Student: How does a binder grip a patch where charged loops and exposed backbone surround a few aromatic side chains? That is the problem this STAS domain-containing protein poses for an 81-residue helical minibinder.

Target: MEFRRGILFIRLKGDLNKNTIKGVIDEDFKYVVLNLDNMYSIDSYSIKYINKIRKNIEYEDGKLIICDKYNTTSRLLKDIPKISNEYDAFKLFERMI

Starting binder: MSFYEEFLKEVEKLKKFWKEVKAGKIDNDRIRIKRDFVKELIDFYEEKFKKGELSDDEYKDIIVFLKFQYKRFSKYLKKNQ

Here is the predicted structure of the unmutated complex.
């Protein structure tokens, strides 16, 4: 993971499931970009977990967004804002920082 | 050690503290003391930034994180009064 200009970048790869998703998404940061460019699959547990973390962050007036350059998560995580590259996060969060 | 490296150590301490809070191991008085300490850190790093001892990028990391923690503690205390 990388913390840069007030934004936490978390880069996940492979299969996301109960065994691989626990403890890898930090909810202690205000602005989180979850990069799923290298994700192969995601199960229902991981979808619920990501949405739970997002809701916790948003309750504190933070934001979690998804980076997905191949647009593979458009239907599975449809309620979460998405960007196609990490550079766009700086533009998106600039007005919020 | 630089001011930014000291901040990164505070990040790890606060993450551990939140784990204990969520586990029910920390009473509200200790949470209030920690919140007030975070306010002191905000003021401390603002002073260092004004003196030119932190870059803009370093200060942005610090202030975004610390103000978020202050708000999290305040909301937690209201919810659990």
């Amino acid at each position: 993971m990388e913390f840069r200009r007030g934004i936490l970048f978390i880069r996940l790869k492979g299969d996301l499931n109960k065994n691989t998703i626990k403890g890898v998404i930090d909810e202690d940061f205000k602005y989180v970009v979850l990069n799923l460019d290298n994700m192969y699959s995601i199960d229902s547990y991981s979808i619920k977990y990501i949405n739970k973390i997002r809701k916790n962050i948003e309750y504190e007036d933070g934001k979690l967004i998804i980076c997905d350059k191949y647009n593979t998560t458009s239907r599975l995580l449809k309620d979460i804002p998405k960007i196609s590259n990490e550079y766009d996060a700086f533009k998106l969060f600039e007005r919020m920082i | 050690m630089s001011f930014y490296e000291e901040f990164l150590k505070e990040v790890e301490k606060l993450k551990k503290f939140w784990k204990e809070v969520k586990a029910g191991k920390i009473d509200n008085d200790r949470i209030r003391i920690k919140r007030d300490f975070v306010k002191e850190l905000i003021d401390f790093y603002e002073e260092k930034f004004k003196k030119g001892e932190l870059s803009d990028d370093e200060y942005k990391d610090i202030i975004v994180f610390l103000k978020f923690q202050y708000k999290r503690f305040s909301k937690y205390l209201k919810k659990n009064q």

Tutor: Every structure and binding effect here is a computational prediction, not a measurement. The binder's third helix makes most of the contacts, helped by its first. Each design mutates the best binder so far, the parent, and replaces it only if it does better.

Student: Do Phe68→Tyr and Lys71→Glu improve affinity?

Tutor: No, predicted affinity is steady, so the parent stays. Either ring at position 68 lies against target Asp28, Phe29, Lys30 and Glu60. Binder Lys71's salt bridge to target Asp61 disappears, apparently at little cost.

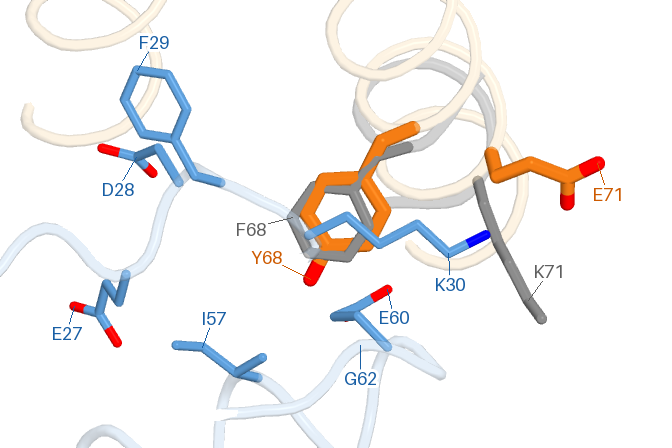
Phe68→Tyr and Lys71→Glu near target Asp28, Phe29, Lys30 and Glu60, with old side chains gray, new ones orange and target residues blue. In every panel, a dashed line is a polar contact in that particular model; the text counts only contacts that most of the models share.

Student: Does Phe68→Tyr alone bind more poorly than the parent?

Tutor: No, computed binding is comparable. Tyrosine keeps the ring's contacts and adds a hydrogen bond to the backbone of target Ile57, with no evident benefit. Phe68 stays.

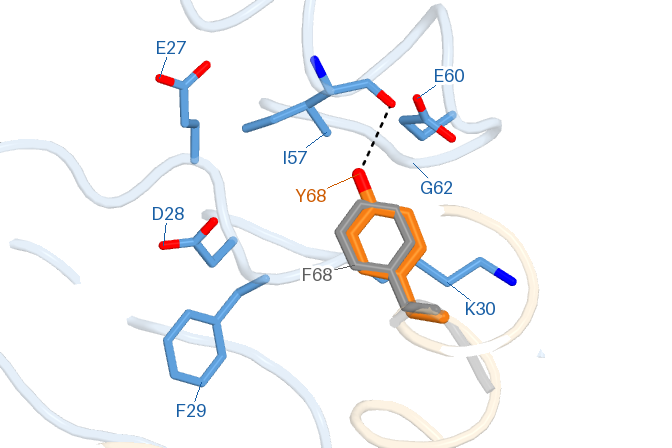
Phe68→Tyr with target Phe29, Lys30, Ile57 and Glu60.

Student: How do Tyr4→Phe and Phe65→Met affect recognition?

Tutor: Predicted recognition suffers badly. In the parent, Tyr4 in the first helix only grazes target Phe3, while Phe65 in the third rests on target Phe29. The variant cannot be placed reliably, and either mutation could be responsible.

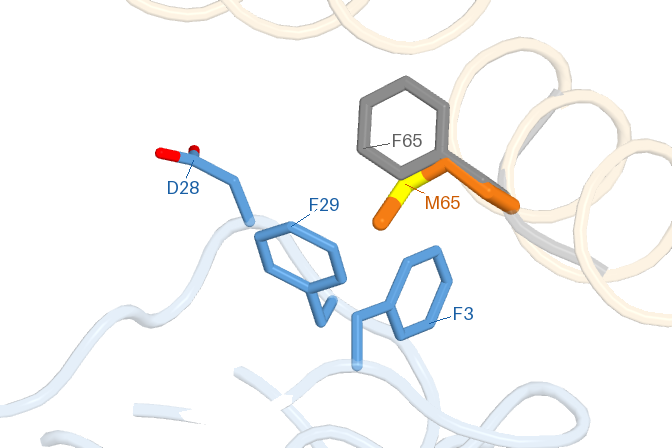
Phe65→Met laid onto the parent's pose, beside target Phe3, Asp28 and Phe29.

Student: Would Lys15→Tyr and Phe68→Met be worth keeping?

Tutor: No, modelled binding declines sharply, leaving no dependable bound structure. The pair removes both the charge that binder Lys15 offers target Asp26 and the ring at position 68, so the blame cannot be divided.

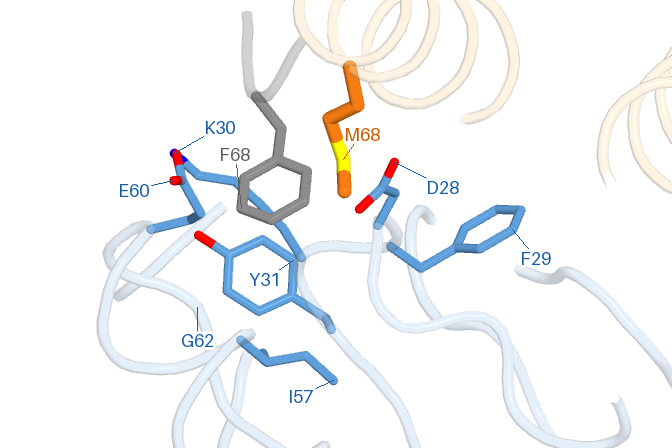
Phe68→Met among target Asp28, Phe29, Lys30 and Glu60.

Student: Would Lys60→Tyr and Phe65→Leu tighten or loosen the grip?

Tutor: Loosen it greatly, by prediction. The parent's Lys60 lies along target Arg5 and Ile97, and its Phe65 meets target Phe29. Both contacts may be disturbed, but the new arrangement is too uncertain to tell.

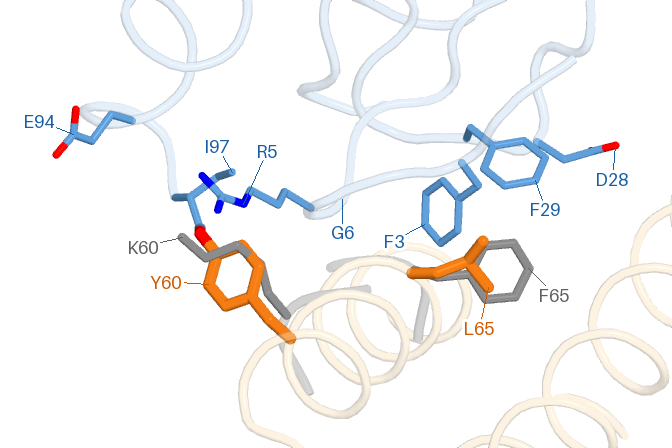
Lys60→Tyr and Phe65→Leu with target Phe3, Arg5, Phe29 and Ile97.

Student: Does affinity improve with Lys15→Leu and Phe68→Leu?

Tutor: No, expected affinity drops steeply, and no convincing complex emerges. Leucine can replace neither the salt bridge to target Asp26 nor the flat ring against the target's Asp28–Lys30 loop. Either loss might matter.

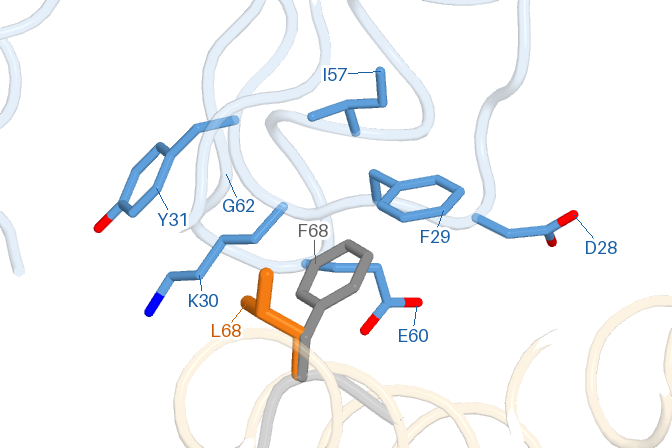
Phe68→Leu overlaid on the parent's pose, near target Asp28, Phe29, Lys30 and Glu60.

Student: Is Phe65→Tyr a poorer binder than the parent?

Tutor: Yes, it is predicted to be weaker, and its placement is uncertain. The only addition is a hydroxyl, which may lack room or a hydrogen-bond partner beside target Phe29.

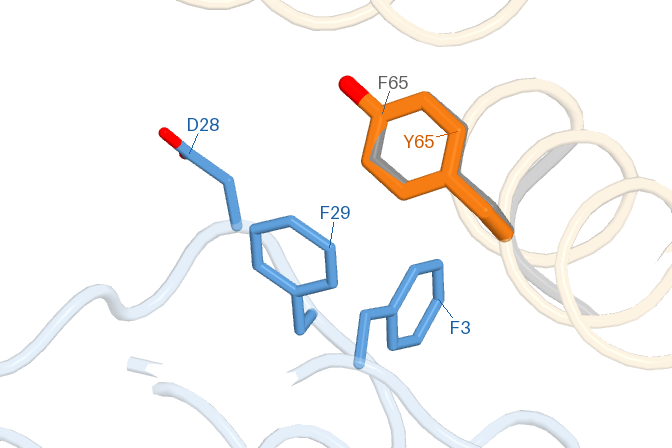
Phe65→Tyr beside target Phe3, Asp28 and Phe29.

Student: What do Asp61→Asn and Lys75→Arg do to recognition?

Tutor: Predicted recognition improves greatly, and this becomes the parent. Binder Asn61 keeps the hydrogen bonds to the backbone of target Arg5 and Gly6, adds one to Phe3's backbone, and touches Arg4. Its amide can donate hydrogen bonds, which a carboxylate cannot. Arg75 still holds target Tyr59 and gains salt bridges to target Glu60 and Asp61. Binder Asp57 also gains a hydrogen bond to target Arg5's backbone. Neither mutation can be credited alone.

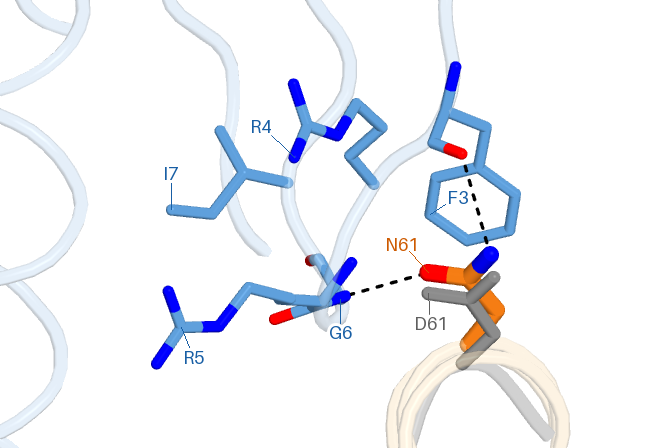
Asp61→Asn with target Phe3, Arg4, Arg5 and Gly6.

Student: Are Asp57→Asn and Phe68→Leu worth adopting?

Tutor: No, computed binding falls heavily, with no trustworthy pose. Binder Asp57's hold on target Arg5 may suffer, but Phe68→Leu has already appeared in a much weaker design, which casts suspicion on losing the ring.

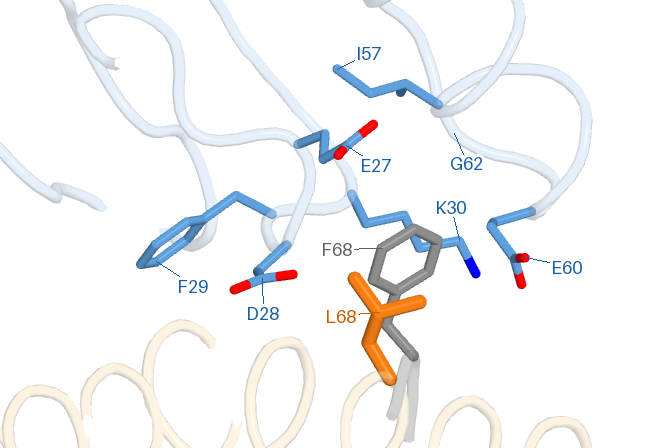
Phe68→Leu near target Asp28, Phe29, Lys30 and Glu60.

Student: Does Ile31→Val tighten or loosen the grip?

Tutor: It tightens the modelled grip and is carried forward. Neither residue at this second-helix position makes lasting contact with the target. Elsewhere, binder Arg72 gains a hydrogen bond to target Glu27's backbone and trades packing on target Glu60 for a salt bridge. Binder Lys22 loses its bridge to target Glu27, and Arg75 its hydrogen bond to target Tyr59. The helices may settle differently, but the contacts do not clearly explain the gain.

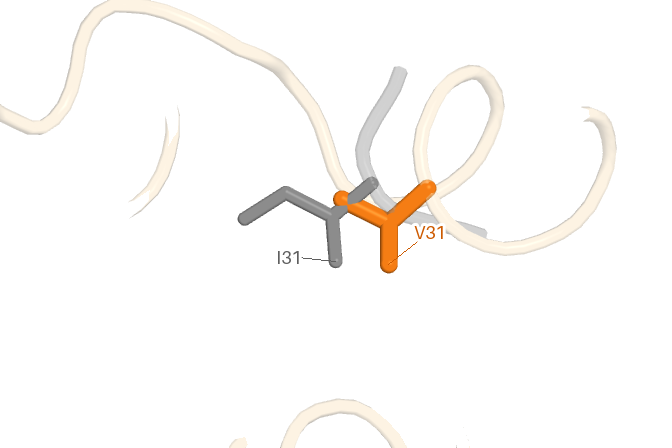
Ile31→Val, with no target residue close enough to draw.

Student: Do Val64→Ile and Lys71→Tyr raise affinity?

Tutor: No, predicted affinity drops sharply. Ile64 keeps valine's contacts with target Gly6 and Tyr31 and reaches Ile97. Tyr71 gives up the salt bridge to target Asp61 and leans on target Glu60, while binder Arg75 loses its hold on that glutamate. Added bulk at either position may be to blame.

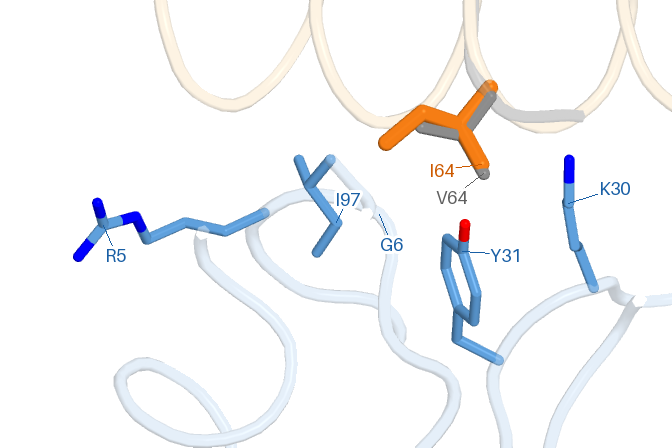
Val64→Ile with target Gly6, Tyr31 and Ile97.

Student: Is binding poorer with Arg72→Asn?

Tutor: Yes, far poorer in the prediction, which gives no reliable complex. Arg72 bridges to target Asp28 and Glu60 and hydrogen-bonds to Glu27's backbone. Asparagine lacks the charge and is probably too short to span them.

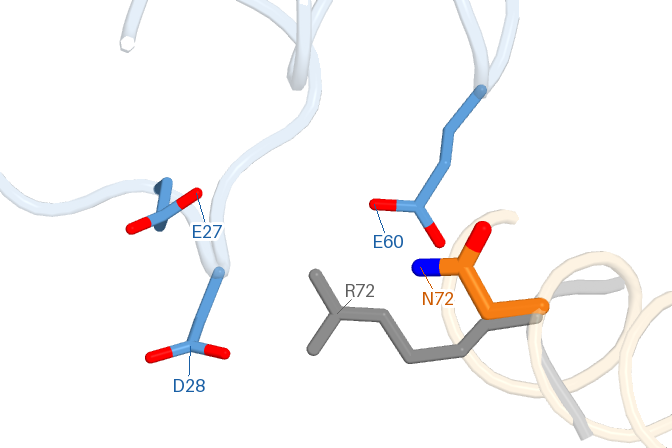
Arg72→Asn laid onto the parent's pose, with target Glu27, Asp28 and Glu60.

Student: How does recognition respond to Phe65→Asn?

Tutor: Computed recognition suffers severely, and the binder finds no clear seat. This parent's Phe65 touches both Phe3 and Phe29 of the target, an oily surface that a small polar amide probably covers poorly.

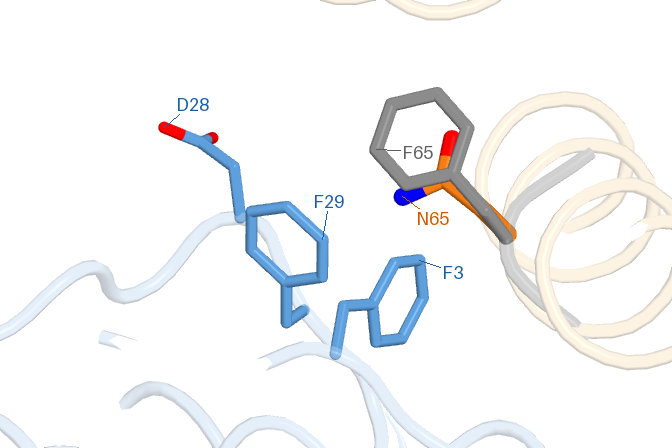
Phe65→Asn near target Phe3, Asp28 and Phe29.

Student: Would Phe65→Leu alone be worth keeping?

Tutor: No, predicted binding declines steeply. Leucine still touches target Phe3 and Phe29, so the contacts alone do not explain it. The ring's shape and breadth seem to matter beyond its hydrophobicity.

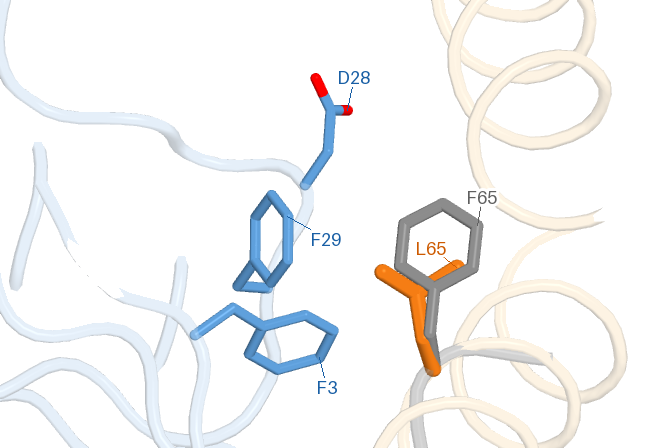
Phe65→Leu beside target Phe3, Asp28 and Phe29.

Student: Would Phe68→Met alone tighten or loosen the grip?

Tutor: It is expected to loosen it greatly. Methionine meets the same target residues, Asp28, Phe29, Lys30 and Glu60, though contacts shift elsewhere and binder Phe65 leaves target Phe3. Since tyrosine is tolerated here, the likely requirement is a rigid aromatic face.

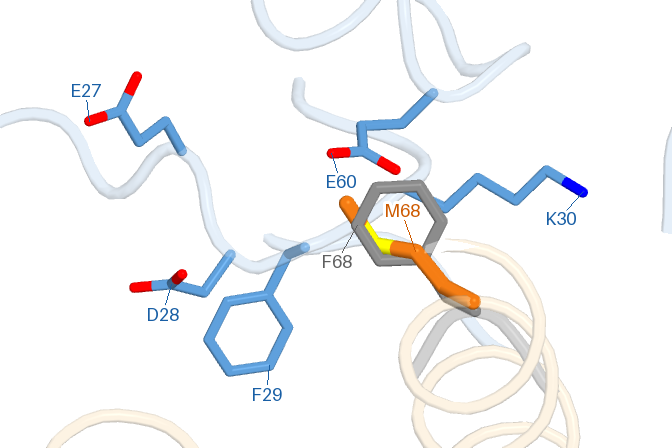
Phe68→Met with target Asp28, Phe29, Lys30 and Glu60.

Student: Do Val11→Leu and Lys60→Leu improve affinity?

Tutor: Yes, predicted affinity improves, and both are kept. In the first helix, Val11 only brushes target Phe29, whereas the longer leucine settles against it. Leu60 loses target Ile97 but stays on target Arg5, without putting a positive charge beside it. Either could help. The gain comes even though binder Phe65 trades target Phe3 for Asp28 and binder Lys71 sits near the like-charged target Lys30.

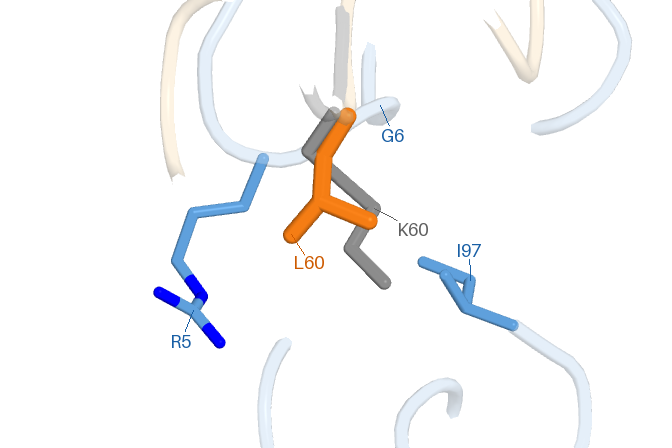
Lys60→Leu with target Arg5, Gly6 and Ile97.

Student: Which design is best overall?

Tutor: That one, which is predicted to bind far better than the start, with a confidently modelled interface. It carries Val11→Leu, Ile31→Val, Lys60→Leu, Asp61→Asn and Lys75→Arg.

Final binder: MSFYEEFLKELEKLKKFWKEVKAGKIDNDRVRIKRDFVKELIDFYEEKFKKGELSDDEYLNIIVFLKFQYKRFSRYLKKNQ

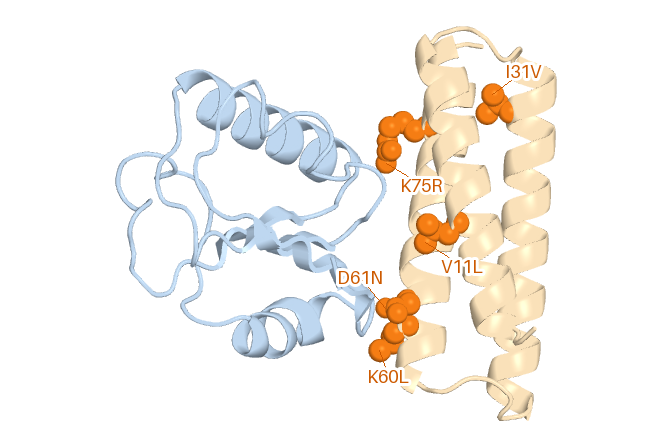
The final complex, with the target pale blue, the binder pale orange and side chains that differ from the start as orange spheres.

Student: So what does this target want from a binder?

Tutor: The predictions favor an aromatic centre: binder Phe65 against target Phe29, and phenylalanine or tyrosine at 68 across the target's Asp28–Lys30 loop. Around it, they favor Arg72 reaching target Asp28 and Glu60. They also favor two pairs whose members are never tested apart: Asn61 on the target's exposed backbone with Arg75 at its acidic Glu60 and Asp61, and leucines at 11 and 60 against target Phe29 and Arg5. Binder Val31 seems to help indirectly.

They argue against leucine, asparagine or even tyrosine at 65, losing the ring at 68, a short neutral residue at 72, and combining Ile64 with Tyr71. At the aromatic centre, touching the same target residues appears not to be enough without the shape of a ring.